The starting design is a 63-residue minibinder that finds no reliable position on its target, tRNA pseudouridine(55) synthase from a Euryarchaeota archaeon.

Target sequence, possibly a single domain: MVHRKKVNEVKQSRSEKTYTIRFRGDGIDDQEKAEEAILSLSGQIIDQETPRRVSHRRASKTRRRKVTSIDKVSFDGEEIEVTLRCEAGTYVKELVHSDEGRTTPSVQSVLDADCEVIWLDVLEIHDD

Starting binder: NEIFIFKVPDDLDEDELFDRAFELIKQLAEAFGAKVRARYRPKNRSSKDGKGDVAYLIFEVLR

All structures and binding effects here are calculated, and only experiments could confirm them.

Q: What do D15Q and K48E do to the starting binder?

A: The predicted effect is strongly positive, and both mutations are kept. The binder now has a defined pose. Its Gln15, in the helix, hydrogen-bonds to target Tyr19 and the backbone of Thr90 and Val92, and rests against Val92 and Leu120. Glutamine's reach and hydrogen-donating amide may suit this site. Binder loop residue Glu48 makes no lasting contact, though the pair share the credit.

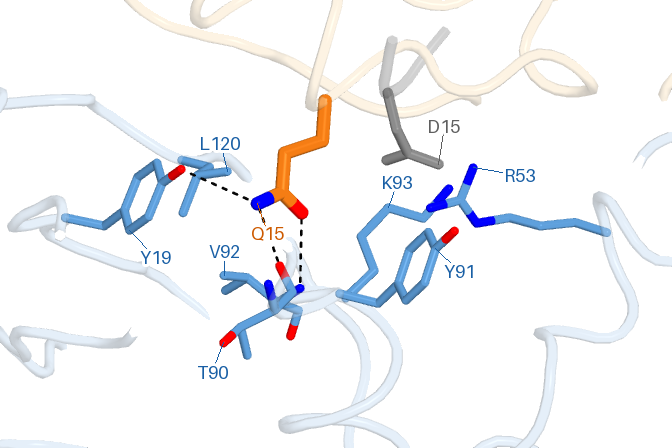
D15Q, with the old side chain gray, the new one orange and target residues, including Tyr19, Thr90 and Val92, blue. In every panel, a dashed line is a polar contact in that particular model; a bond that most other predictions lack is treated as absent in the text.

Q: What happens on adding K26R and R41I?

A: This mutant is predicted to bind better and becomes the best design so far. In the helix, Arg26 grazes target Ile125, where lysine had no steady contact. On the second strand, Ile41 only brushes target Ile118 and Trp119, as arginine did. Such faint contacts do not explain the gain.

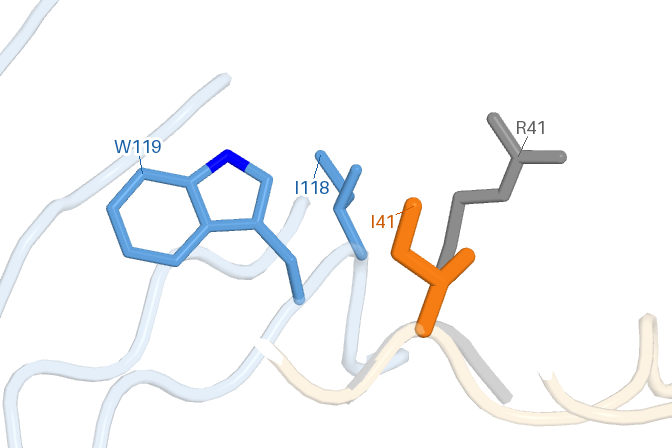
R41I beside target Ile118 and Trp119.

Q: How does the loop mutation D11H fare?

A: Predicted binding is about the same, so Asp11 stays. Aspartate had no steady partner, while His11 hydrogen-bonds to target Arg57. That bond uses the binder's backbone, so it probably does not need histidine.

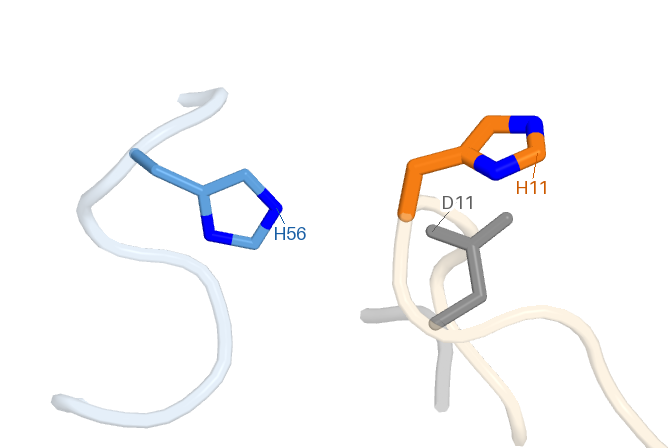
D11H near target His56.

Q: What about K7R, on the first strand?

A: The predicted effect is neutral, and the mutation is dropped. Both side chains are positive, and neither engages the target.

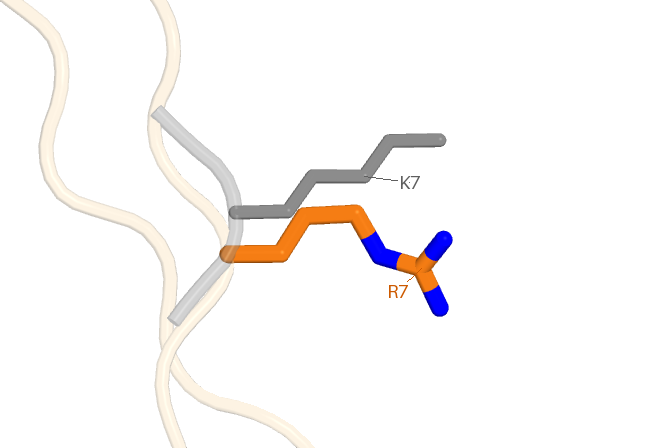
K7R, with no target residue close enough to draw.

Q: What comes of Q15N with F22M, both in the helix?

A: The mutant is predicted to bind far worse and is discarded. The shorter Asn15 keeps the bond to target Thr90 and touches Tyr91, but loses Tyr19, Val92 and Leu120. Met22 retains phenylalanine's contact with target Ile125 but not Val122, and binder Asp19 lets go of target Tyr19. Either the shorter amide or the missing ring could be responsible.

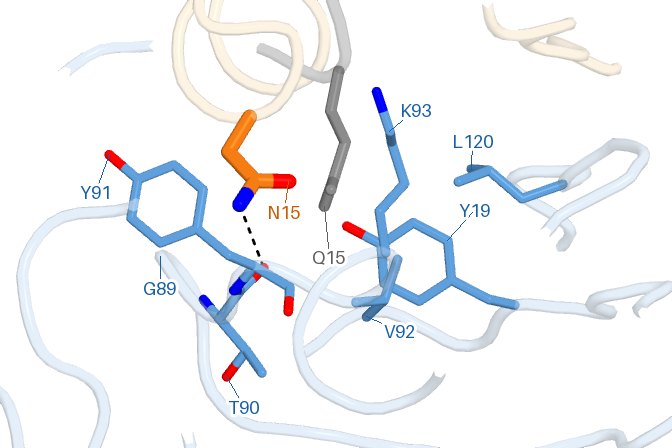
Q15N among target Tyr19, Thr90, Tyr91 and Val92.

Q: And L24F in the helix with A38I on the second strand?

A: The predicted effect is strongly negative, so neither is kept. Position 24 has no steady target contact either way. Ile38 preserves alanine's backbone pairing with target Val122 and adds packing there, but binder Gln15 loses target Val92 as other contacts shift. The bulkier side chains may disturb how the helix sits.

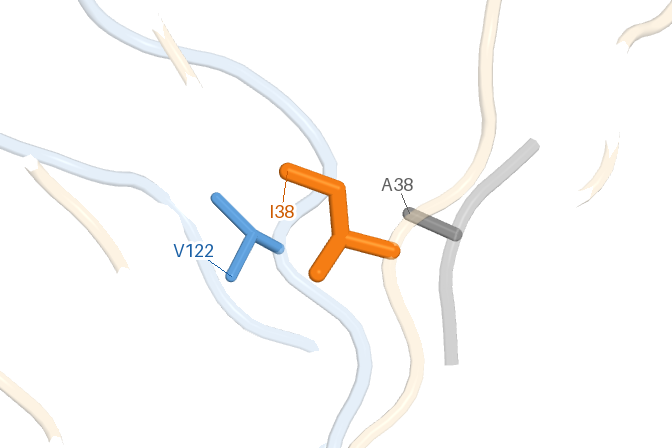
A38I beside target Val122.

Q: What does R39F do on that same strand?

A: Binding is predicted to be far worse, and Arg39 stays. Arginine lies against target Trp119 and Asp121 and forms a salt bridge with the latter. Phenylalanine only touches Asp121. Binder Arg37 picks up a bridge to that aspartate, apparently too little to replace a side chain offering both charge and packing.

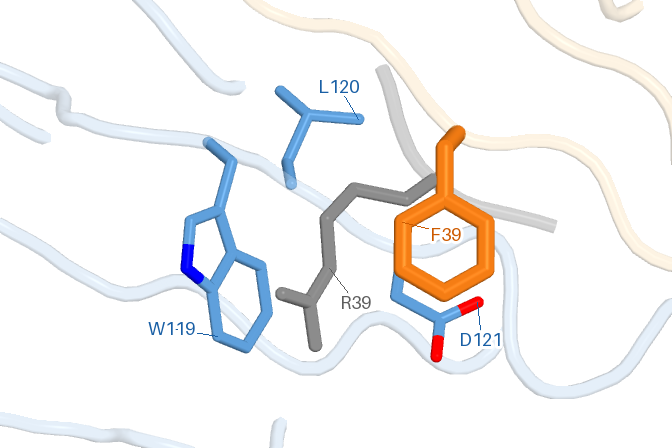
R39F with target Trp119, Leu120 and Asp121.

Q: How does Y56S, on the third strand, compare?

A: Predicted binding hardly moves, and Tyr56 is retained. Neither the large ring nor serine holds a target contact. A salt bridge appears between binder Glu14 and target Lys93, without evident benefit.

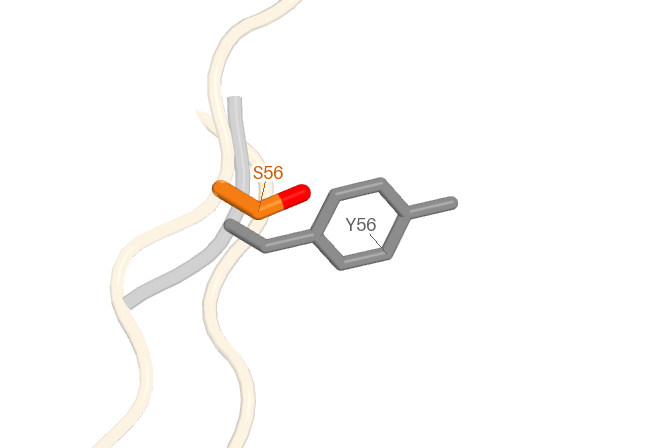
Y56S, with no target residue within drawing range.

Q: What follows from F22L with Y40I?

A: The pair has a large negative predicted effect and is set aside. Leu22 still meets target Val122 and Ile125. On the second strand, Ile40 keeps backbone pairing and packing with target Leu120 but loses tyrosine's contact with Lys93. Salt bridges rearrange, and binder Gln15 loses its bond to target Tyr19 and its packing against Val92. Altered side-chain shapes may shift the helix, but neither mutation can be singled out.

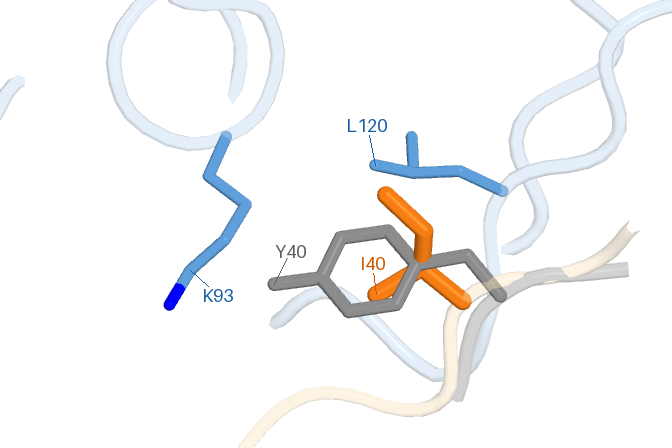
Y40I beside target Lys93 and Leu120.

Q: What if the loop before the helix takes L12M and D13M?

A: The predicted effect is negligible, and neither is adopted. Met12 loses leucine's backbone bond to target Arg53 and contact with Arg57. Met13 gives up a salt bridge to target Arg58 and merely skims Arg53. Binder Asp11 and Glu14 engage target Arg57 instead, which may compensate.

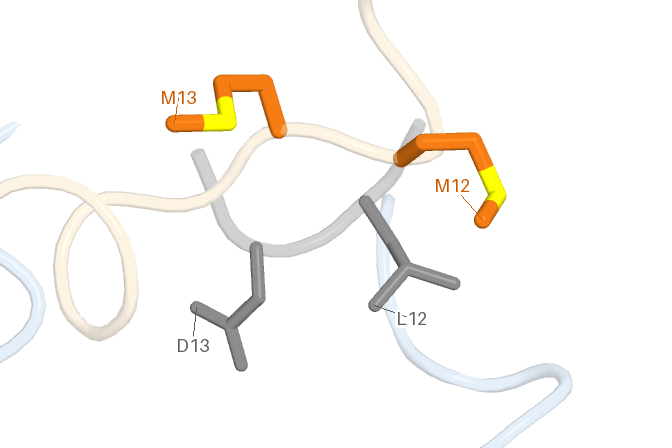
L12M and D13M, with the old binder laid onto the new pose and no target residue near enough to draw.

Q: What does D19L do in the helix?

A: Its predicted effect is positive, and it joins the best design so far. Aspartate touched target Lys17 and Tyr19 and hydrogen-bonded to the tyrosine. Leucine gives up that bond, keeps both neighbours and also reaches target Val122. An aromatic ring, a valine and lysine's hydrocarbon stem probably suit a nonpolar partner more than a charged one.

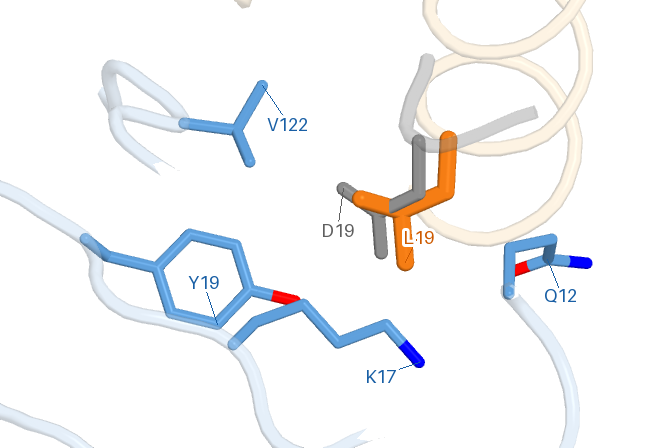
D19L among target Gln12, Lys17, Tyr19 and Val122.

Q: How does Y40M fare?

A: The mutant is predicted to bind better and is carried forward. Met40 keeps the backbone pairing and packing with target Leu120 while releasing Lys93. Binder Glu14 switches from target Arg53 to Lys93, binder Lys43 bonds to that lysine through its backbone, and binder Phe18 meets target Leu120. Flexible, unbranched methionine may let its neighbours settle in a way that tyrosine and isoleucine do not.

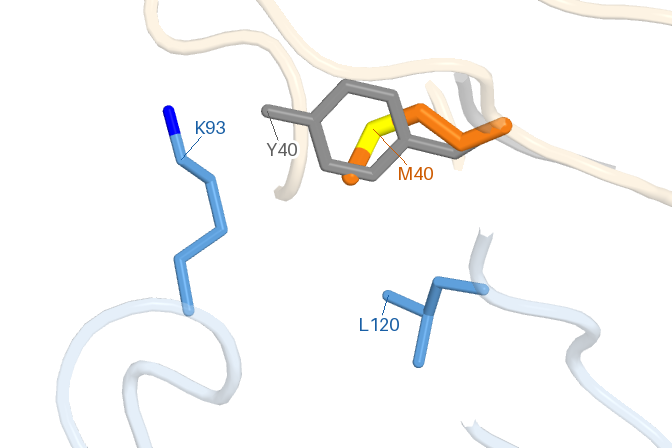
Y40M beside target Lys93 and Leu120.

Q: What about E14K with R39Q?

A: Predicted binding is far worse, and both are rejected. The binder no longer has a dependable pose. Its Glu14 had bridged to target Lys93, and its Arg39 to target Asp121. Reversing one charge and removing the other plausibly undoes both pairings.

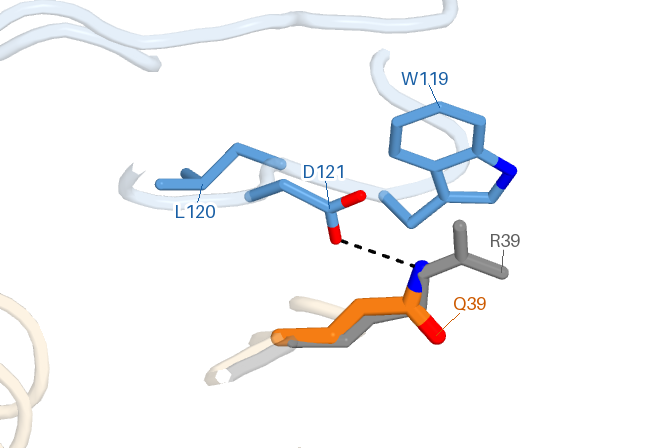
R39Q with target Trp119, Leu120 and Asp121.

Q: What results from R39M with R45S?

A: The predicted effect is strongly negative, so neither stays. No convincing placement emerges. Methionine cannot form Arg39's salt bridge. Binder loop residue Arg45 had lain against target His97 and bonded to its backbone, while its own backbone bonded to target Glu116. Serine may be too short for that arrangement, but its share of the loss is unknown.

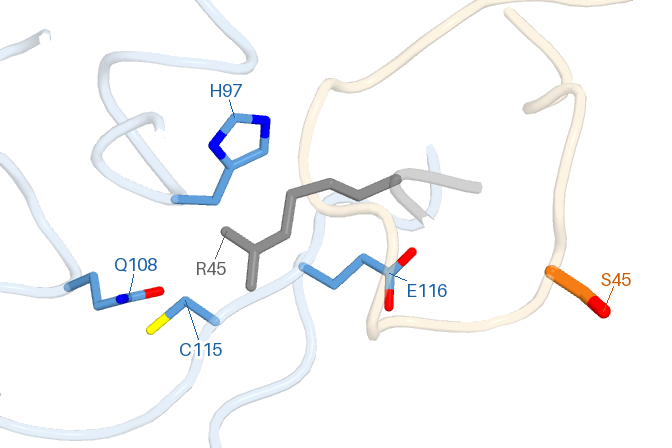
R45S laid onto the earlier design's pose, near target His97 and Glu116.

Q: And D13E with R39I?

A: This mutant is predicted to bind far worse and is dropped. Its position on the target is uncertain. Asp13 had bridged to target Arg53 and Arg58 and touched Val54. Glutamate preserves that charge whereas isoleucine removes Arg39's, making R39I the likelier cause.

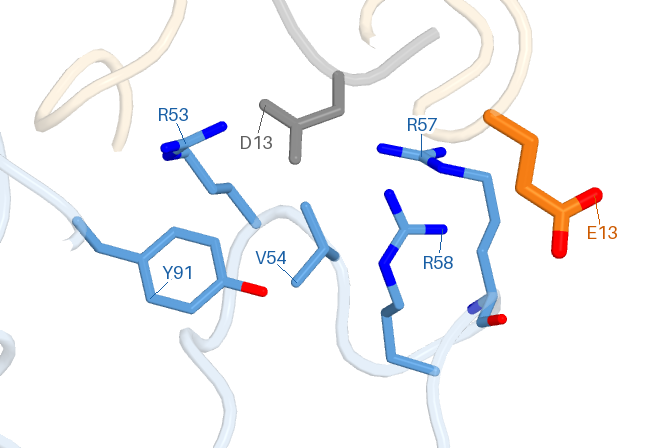
D13E laid onto the earlier design's pose, near target Arg53, Val54 and Arg58.

Q: What happens when R45S comes with P42W, in the same loop?

A: Predicted binding is essentially unchanged, and the best design so far stands. Trp42 keeps proline's contacts with target Lys93 and Val117, adds Trp119 and Leu120, and pairs backbones with Ile118. Ser45 loses arginine's contacts, and others shift around the start of the helix. Gains and losses may cancel.

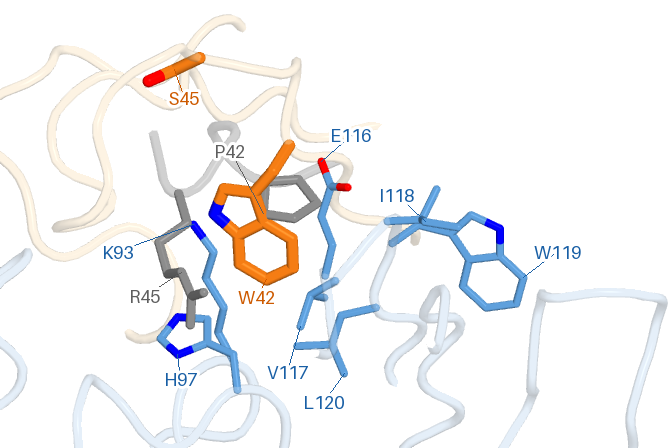
P42W and R45S with target residues including Lys93, His97, Val117 and Trp119.

Q: What do R20K and R39L do together?

A: They have a large negative predicted effect and are not kept. The binder loses its defined pose. Arg20, in the helix, had bridged to target Glu9, which lysine could in principle still do. Leucine cannot bridge to target Asp121, so losing Arg39 is again the stronger suspect.

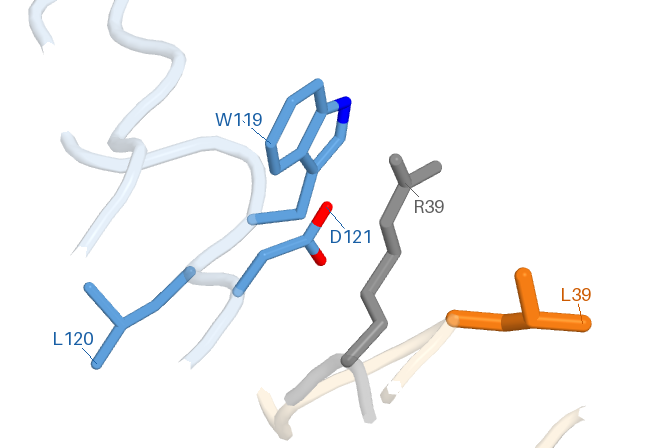
R39L laid onto the earlier design's pose, by target Trp119, Leu120 and Asp121.

The best design overall carries D15Q, D19L, K26R, Y40M, R41I and K48E. It has a confidently modelled interface and is predicted to bind far better than the start.

Final binder: NEIFIFKVPDDLDEQELFLRAFELIRQLAEAFGAKVRARMIPKNRSSEDGKGDVAYLIFEVLR

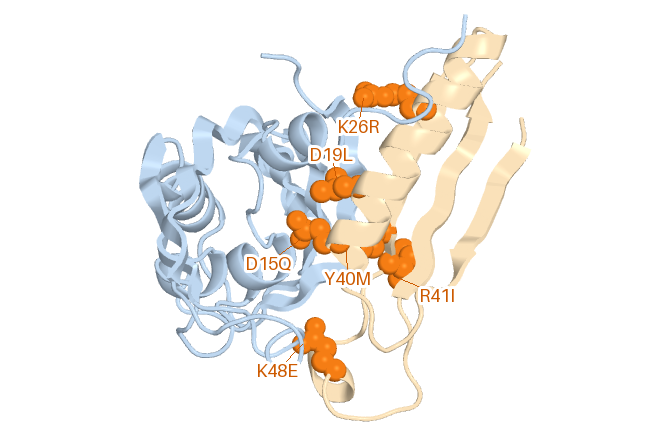
The final complex, with the target pale blue, the binder pale orange and side chains that differ from the start as orange spheres.

The predictions favor a binder whose strand pairs backbones with target Leu120 and Val122, through positions 40 and 38, with a helix alongside. Nonpolar Phe18, Leu19, Phe22 and Met40 cover the target patch formed by Tyr19, Leu120, Val122 and Ile125, and single mutations support leucine at 19 and methionine at 40. Binder position 15 appears to need glutamine's reach to bond to the backbone of target Thr90 and Val92. Position 39 favors arginine, lying against target Trp119 and bridging to Asp121. Around this core, binder Asp13, Glu14, Glu16 and Asp49 meet positive target side chains.

Above all, the predictions argue against replacing binder Arg39 with an uncharged residue, as every such mutant fares far worse. They also disfavor shortening Gln15, replacing Phe22 or adding bulk at 24 and 38, although those warnings rest on paired mutations.